# Mutating a minibinder against a Frankia protein

We started from a helical binder of 65 residues, lying across the strands of its target, a pyridoxamine 5'-phosphate oxidase putative domain-containing protein from Frankia.

Target sequence: MQRREQTMSAERRRRIAMDAEQLSAFLDGSAEMVVAYVNADGWPVGALAGAERHGEEITVAFVDPSGAAAEVGVGDAVCCVAEEGASYDEIRGAIVRGEVTTVATAAGRHRWTVRERNISSFDFAALADPGPGGAG

Starting binder: NEIEEFYKRVKKYLEALEELDGEAFSVFVRFFENILKNGLDEEQKKVYKKIRRVYEAWIKFLEKQ

The two are predicted to dock like this:
Amino acid sequence: MQRREQTMSAERRRRIAMDAEQLSAFLDGSAEMVVAYVNADGWPVGALAGAERHGEEITVAFVDPSGAAAEVGVGDAVCCVAEEGASYDEIRGAIVRGEVTTVATAAGRHRWTVRERNISSFDFAALADPGPGGAG
Amino acid sequence: NEIEEFYKRVKKYLEALEELDGEAFSVFVRFFENILKNGLDEEQKKVYKKIRRVYEAWIKFLEKQ
Repeated sequence: MQRREQTMSAERRRRIAMDAEQLSAFLDGSAEMVVAYVNADGWPVGALAGAERHGEEITVAFVDPSGAAAEVGVGDAVCCVAEEGASYDEIRGAIVRGEVTTVATAAGRHRWTVRERNISSFDFAALADPGPGGAG
Repeated sequence: NEIEEFYKRVKKYLEALEELDGEAFSVFVRFFENILKNGLDEEQKKVYKKIRRVYEAWIKFLEKQ
């Protein structure tokens, strides 16, 4: 088993994470996220939501034609995903695991607040990709 | 077809992805399974594209190690 592989992977994961200031700025600037929740059949489904962050909570707003979101209630686990970038090598993003703290539904629109429980972040642009003809 | 091939790549790297955030990445693996079983409508295509970008970036990073 190669020591290099294990050490590099763990060290590179730490390097690609955003620090707290970068992460806060990224999430505060993310006006759109995927919100994922589990439907009654146990399958995760997602919605593209407008997002607004306040403190340690994210408000998501979306329309759900499937009706599955109506079964989500206070206390349910959800996942919010924000990402941006022109190409896969330049993507930065965050995966937020959270818990619904409020639910409002009006005229087929859903608005949830999500208390942040765990955030995994990544900034691949901070790790220079050698590209074609890169370091050999 | 293309979604099925991508799903196979996700499963290949699932253990490494779970080291990052097992609860989050496991949920989205089942999202891909749902798409393969039940298909995509237009709204779910937008969700798929966004989630795929995250997974593909991570998989490409892992493939370069």

The binder's second helix placed Phe28 against target Ala36, Cys79 and Val81. Its third helix covered target Val34, paired with target Glu83 and continued toward target Phe122 and Phe124. All structures and binding effects here were computed, not measured.

We compared each candidate with the current lead, the best design up to that point. Mutated residues always belonged to the binder, and their contact partners to the target.

## 1. p.Ile51Arg + p.Glu56Arg

In the third helix, Ile51 rested on target Val34 and Val81, while Glu56 had no regular partner. What followed from these mutations was a large predicted impairment of binding. No reliable placement emerged. Burying a charge between valines was a plausible cause, though neither mutation was tried alone.

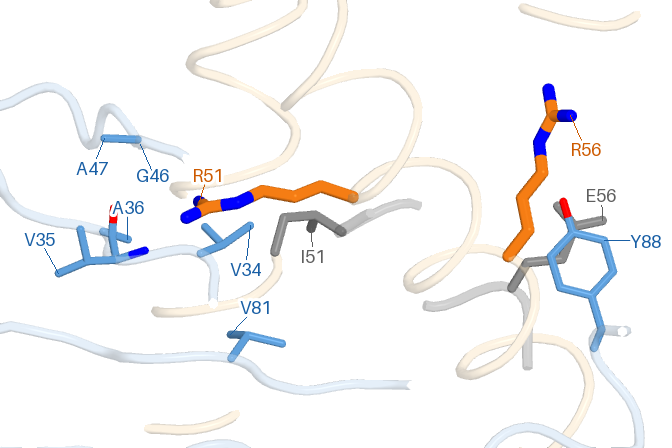
p.Ile51Arg + p.Glu56Arg laid onto the earlier pose, with old side chains gray, new ones orange, and target residues, including Val34, Val81 and Tyr88, blue. Only one of the repeated predictions is pictured each time, with dashes for its possible hydrogen bonds; the text counts only contacts that most of the models share.

## 2. p.Glu23Tyr + p.Glu33Trp + p.Arg53Tyr

In the second helix, Glu23 paired with target Arg97 and Glu33 touched Trp43; in the third, Arg53 engaged target Glu83, Ile91 and the Gly85 backbone. We would expect this candidate to bind far more weakly than the starting design. Its position became uncertain, perhaps because neutral tyrosines could not replace salt bridges.

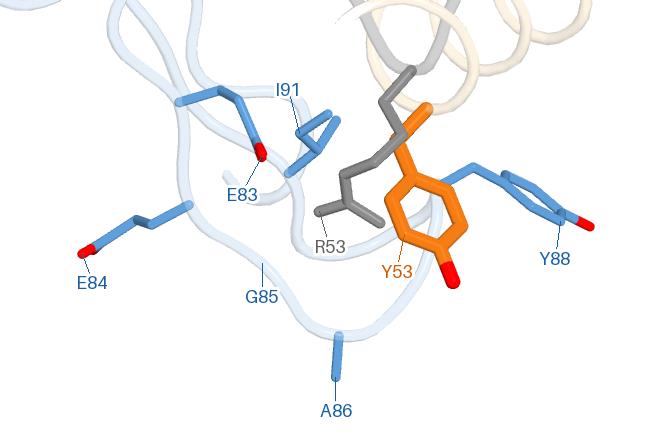
p.Arg53Tyr near target Glu83, Gly85 and Ile91.

## 3. p.Lys50Gly

Lys50, in the third helix, lay against target Val34 and formed a salt bridge with Glu83. Introducing glycine sharply decreased predicted affinity and left no trustworthy pose. Glycine removes the side chain and tends to destabilize helices, and either effect could have mattered.

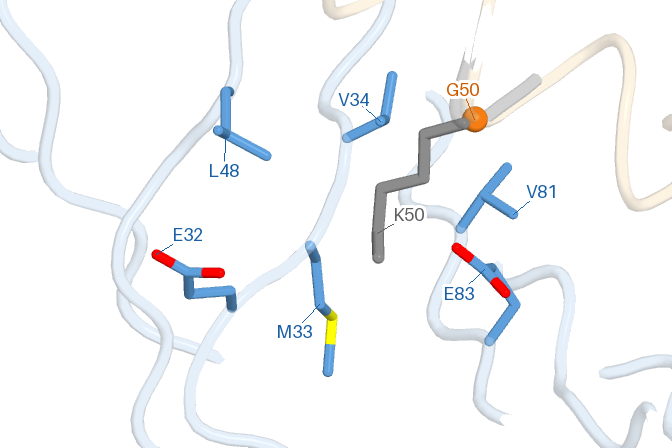
p.Lys50Gly beside target Glu32, Val34 and Glu83.

## 4. p.Trp58His

Farther along that helix, Trp58 contacted target Ile16, Phe122 and Phe124. The histidine candidate was predicted to bind more tightly, and it became the current lead.

His58 kept the phenylalanines but released Ile16. Elsewhere, binder Leu20 reached target Arg12, and binder Ala24 moved from target Arg97 to Ile95, while binder Phe25 and Val27 lost contacts. The smaller ring may have let the helices settle more comfortably.

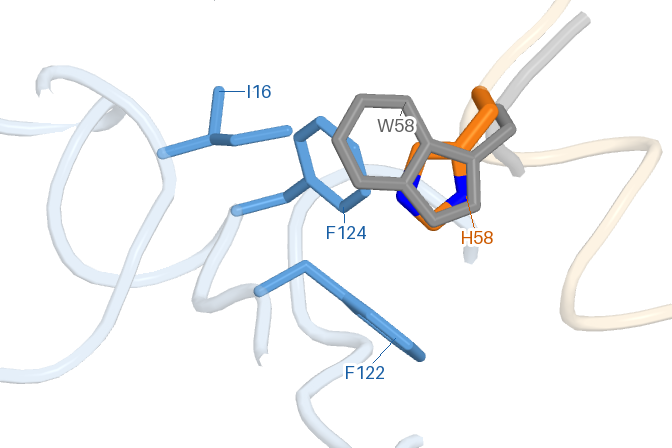
p.Trp58His with target Ile16, Phe122 and Phe124.

## 5. p.Val47His

Val47, early in the third helix, sat against target Val34, Gly46 and Ala47. With histidine there, the modelled grip loosened greatly. No dependable arrangement was found; a larger, polar ring probably fitted poorly so near the target's backbone.

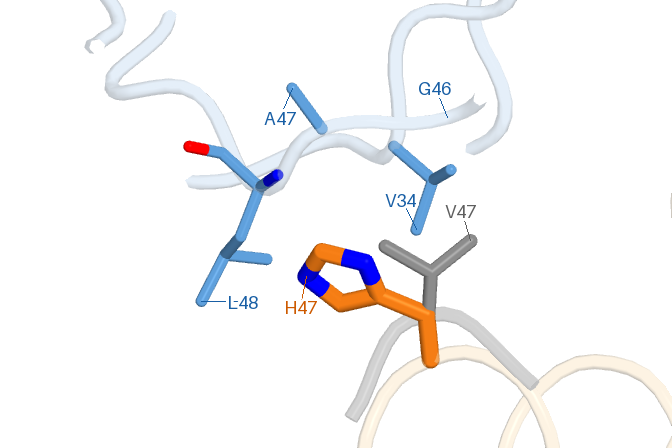
p.Val47His near target Val34, Gly46 and Ala47.

## 6. p.Phe28Asp

Phe28, as we saw, covered target Ala36, Cys79 and Val81. Changing it to aspartate brought a severe impairment of predicted binding. Asp28 retained only Cys79, and the binder shifted, picking up some contacts but losing others with target Arg12, Arg97 and Ser120. A short, charged group was presumably poor cover for this hydrophobic patch.

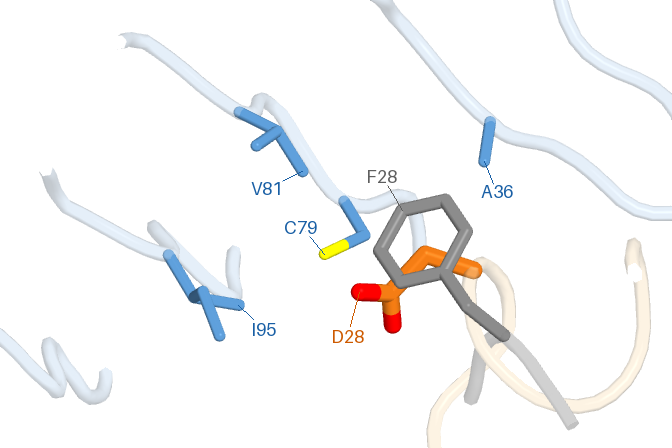
p.Phe28Asp with target Ala36, Cys79 and Val81.

## 7. p.Leu20Val

At the end of the first helix, Leu20 leaned on target Arg12, Arg13 and Ile16. We would expect the valine candidate to bind more weakly than the current lead. Val20 only grazed Arg13 and Ser120. Although the backbone of binder Glu19 gained a hydrogen bond to target Arg13, valine seemed too short for the space.

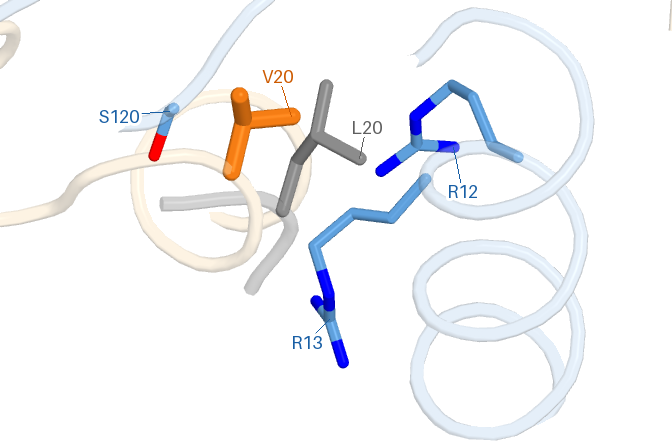
p.Leu20Val near target Arg12, Arg13 and Ser120, with the old binder laid onto the new pose.

## 8. p.Lys64Ile

Lys64, near the binder's end, had paired with target Asp89 at the start but had no persistent partner in the current lead. Introducing isoleucine greatly decreased computed affinity, and the binder could not be placed with confidence. The current lead's contacts did not explain this loss.

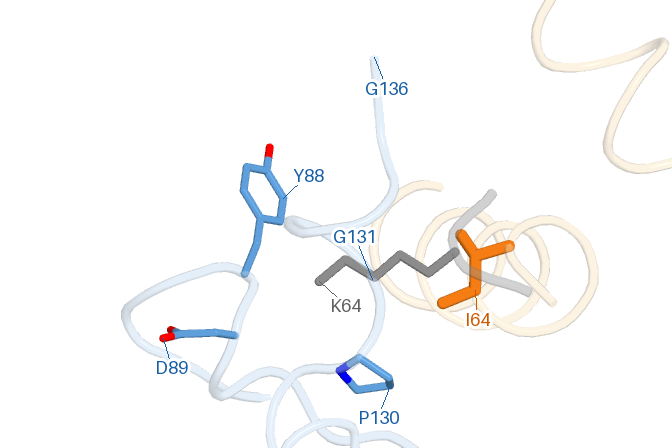
p.Lys64Ile near target Tyr88 and Asp89.

## 9. p.Arg30Ile + p.Arg53His

Arg30, in the second helix, touched target Trp43 and Pro44 and hydrogen-bonded to the Gly42 backbone. Arg53 held target Glu83 and the Gly85 backbone. This candidate was predicted to bind less tightly than the current lead.

Ile30 kept the packing, while His53 hydrogen-bonded to Glu83 and touched Ala86 and Ile91. The arginines' salt bridge and bonds to the target backbone were gone, which probably outweighed the gains.

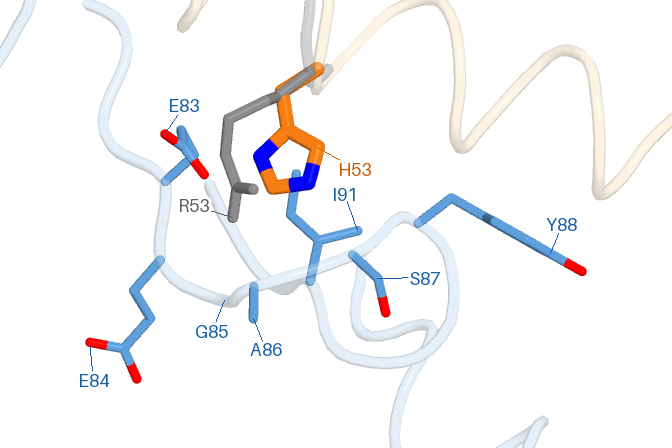
p.Arg53His among target Glu83, Gly85, Ala86 and Ile91.

## 10. p.Lys45Phe

Lys45, in the third helix, made no lasting contact with the target. With phenylalanine there, the predicted grip tightened, and this candidate became the current lead, retaining His58. Phe45 found no regular partner either, so the contacts offered no explanation.

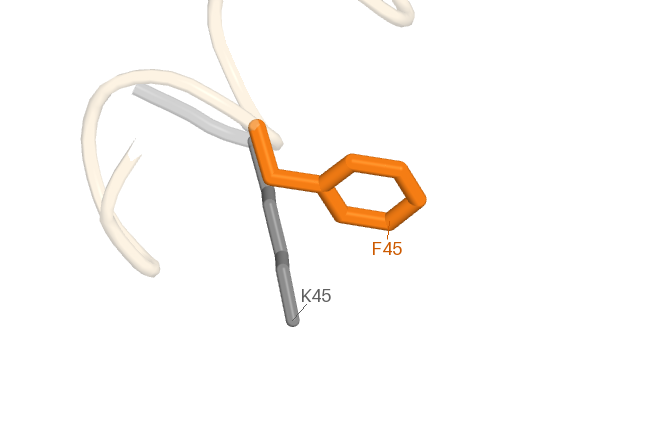
p.Lys45Phe, with no target residue close enough to draw.

## 11. p.Glu43Val + p.Ile51Met

Glu43, early in the third helix, brushed target Leu48, and Ile51 rested on target Val34 and Val81. These mutations led to an impairment of modelled binding. Val43 skimmed Gly46 and Ala47, while Met51 kept isoleucine's partners. Flexible methionine may have fitted less snugly, but its effect was not isolated.

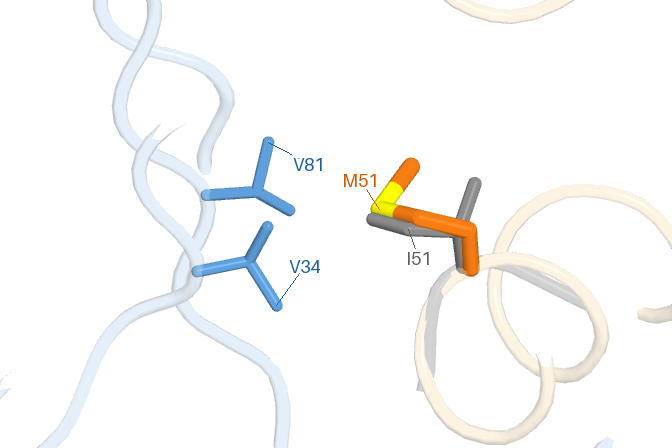
p.Ile51Met against target Val34 and Val81.

## 12. p.Lys50Arg + p.Glu56Met

Lys50 now touched target Val34 and Leu48 and paired with Glu83; Glu56 still lacked a steady partner. We would expect this candidate to bind more tightly, and both mutations entered the current lead.

Arg50 kept Val34, formed salt bridges with Glu32 and Glu83, and hydrogen-bonded to the Glu83 backbone. Met56 settled on Tyr88. Arginine's broad charged tip, methionine's packing against a ring, or both could have helped.

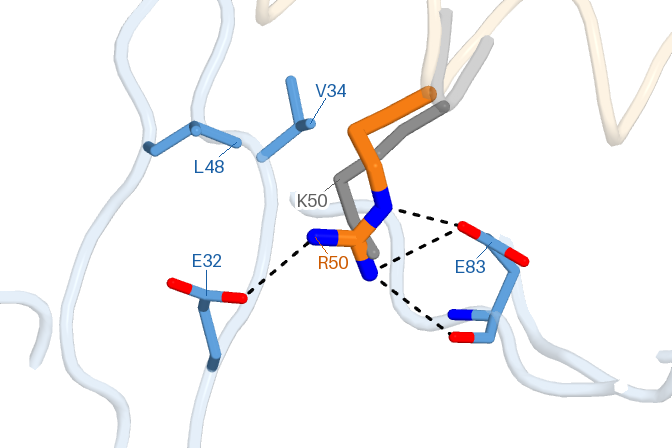
p.Lys50Arg with target Glu32, Val34 and Glu83.

## 13. p.Lys37Glu + p.Glu43Gln + p.Phe61Tyr

Lys37, in the second helix, lay on target Trp43, and Glu43 had no consistent contact. Phe61, late in the third, met target Arg12, Ile16, Phe124 and Leu127. Introducing these mutations left predicted affinity about unchanged, and none was kept.

Glu37 still touched Trp43, Gln43 grazed Val63 and Pro65, and Tyr61 retained all but Arg12. The largely preserved packing probably accounted for the similar result.

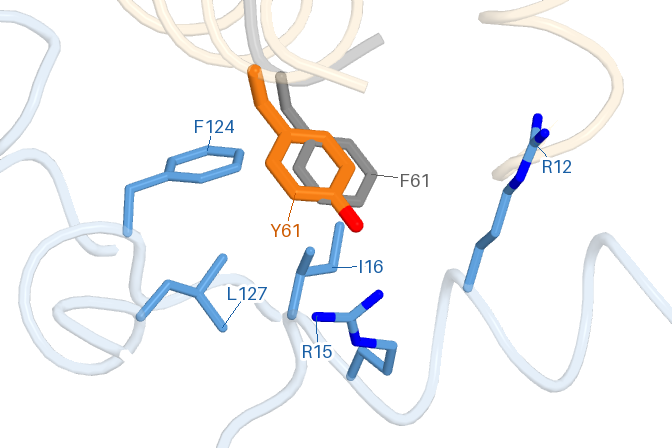
p.Phe61Tyr among target Arg12, Ile16, Phe124 and Leu127.

## 14. p.Val47Met + p.Phe61Trp

Val47 still sat on target Val34, Gly46 and Ala47, and Phe61 had the partners we just met. This candidate's computed grip loosened greatly. Met47 lost Ala47, and Trp61 lost Arg12. Since histidine at binder position 47 had also fared badly, crowding there seemed likely, although tryptophan could have contributed.

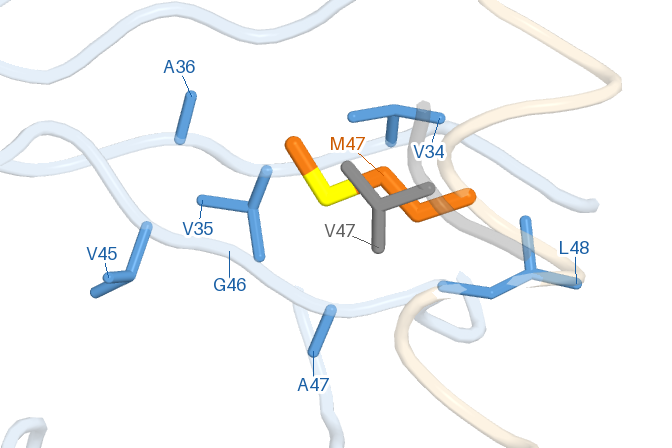
p.Val47Met beside target Val34, Gly46 and Ala47.

## 15. p.Glu43Gln

Glu43, still without a stable partner, was now changed alone. What followed was essentially no net effect on predicted binding, so glutamate stayed. Gln43 hydrogen-bonded to the target's Gly46 backbone and touched Ala47. Such a bond may merely have replaced one with water.

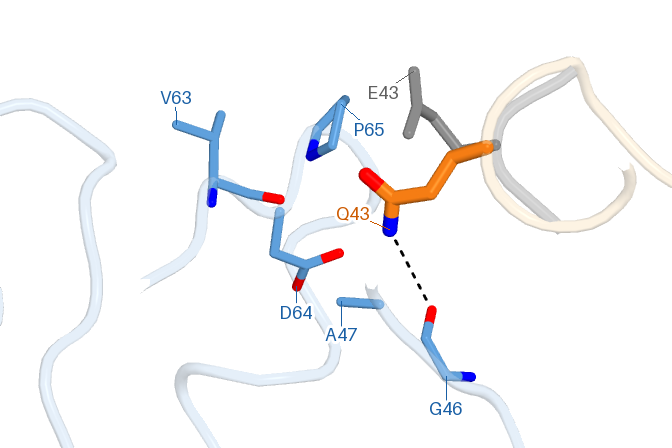
p.Glu43Gln near target Gly46 and Ala47.

## 16. p.Leu20Phe + p.Val27Leu + p.Phe61Tyr

Leu20 contacted target Arg12 and Arg13; Val27, in the second helix, touched target Cys79; and Phe61 met target Arg12, Ile16, Phe124 and Leu127. This candidate was predicted to bind more tightly than the current lead, and replaced it.

Phe20 extended to Ile16, Leu27 switched to Pro44, and Tyr61 again released Arg12. Binder Glu19 and Asp21 gained salt bridges with target Arg12 and Arg97, respectively. Tyr61 had already appeared in a neutral combination, so fuller packing by Phe20 or Leu27 was a plausible, unproven explanation.

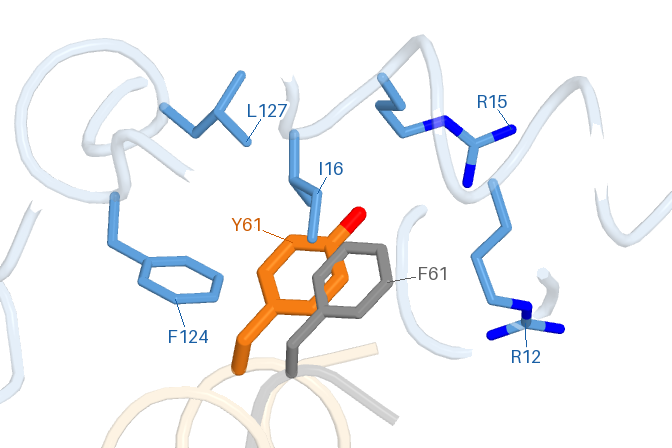
p.Phe61Tyr with target Ile16, Phe124 and Leu127.

## 17. p.Asp21Trp + p.His58Leu

Asp21, in the loop after the first helix, paired with target Arg97 and hydrogen-bonded to Ser120. His58 lay against target Phe122 and Phe124. The modelled grip became much looser.

Trp21 touched Ile95 instead, Leu58 kept only Phe124, and binder Ala24, Phe25 and Val47 lost packing. Tryptophan may have both removed a polar anchor and displaced its neighbours, though leucine's share remained unknown.

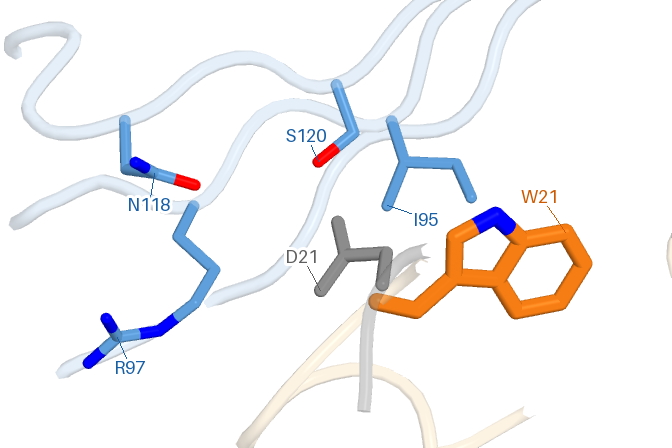
p.Asp21Trp near target Ile95, Arg97 and Ser120.

## 18. p.Gln44His + p.Arg53Glu

In the third helix, Gln44 hydrogen-bonded to the target's Gly46 backbone, while Arg53 engaged target Glu83, Gly85, Tyr88 and Ile91. These mutations brought a large predicted impairment, with no convincing pose. Repulsion between binder Glu53 and target Glu83 was a likely contributor, possibly compounded by losing the glutamine.

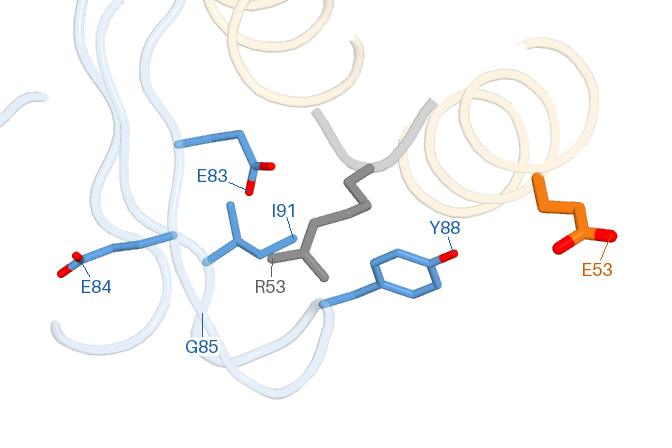
p.Arg53Glu laid onto the earlier pose, near target Glu83, Gly85 and Tyr88.

## The final design and what the target wanted

The best design overall was candidate 16, predicted to bind far better than the start, with a confidently modelled interface. It carried p.Leu20Phe + p.Val27Leu + p.Lys45Phe + p.Lys50Arg + p.Glu56Met + p.Trp58His + p.Phe61Tyr.

Final binder: NEIEEFYKRVKKYLEALEEFDGEAFSLFVRFFENILKNGLDEEQFKVYKRIRRVYMAHIKYLEKQ

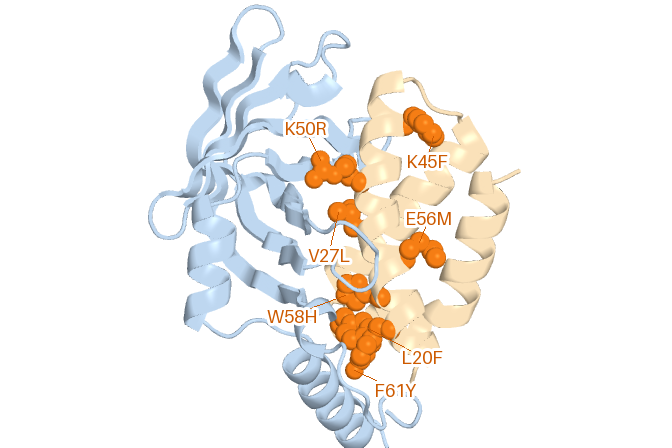
The final complex, with the target pale blue, the binder pale orange, and side chains differing from the start as orange spheres.

So what did this target want? At the centre, the predictions favored closely fitted hydrophobic side chains: an aromatic ring at binder position 28 and compact, branched residues at 47 and 51, together covering target Val34, Ala36, Cys79 and Val81. Toward the target's helices, they favored a large hydrophobic residue at binder position 20, histidine over tryptophan at 58, and phenylalanine or tyrosine at 61.

Around that centre, they favored complementary charges, with binder Arg50 and Arg53 facing the acidic patch of target Glu32 and Glu83, and binder Asp21 and Glu23 facing target Arg97. Binder Leu27 and Met56 arrived in favorable combinations, and Phe45 helped for no evident reason.

The predictions argued against putting charge or extra bulk in the centre, shortening binder residue 20, placing glycine at 50, or giving up the salt bridges. A new contact alone, as binder Gln43 showed, was not enough to improve predicted binding.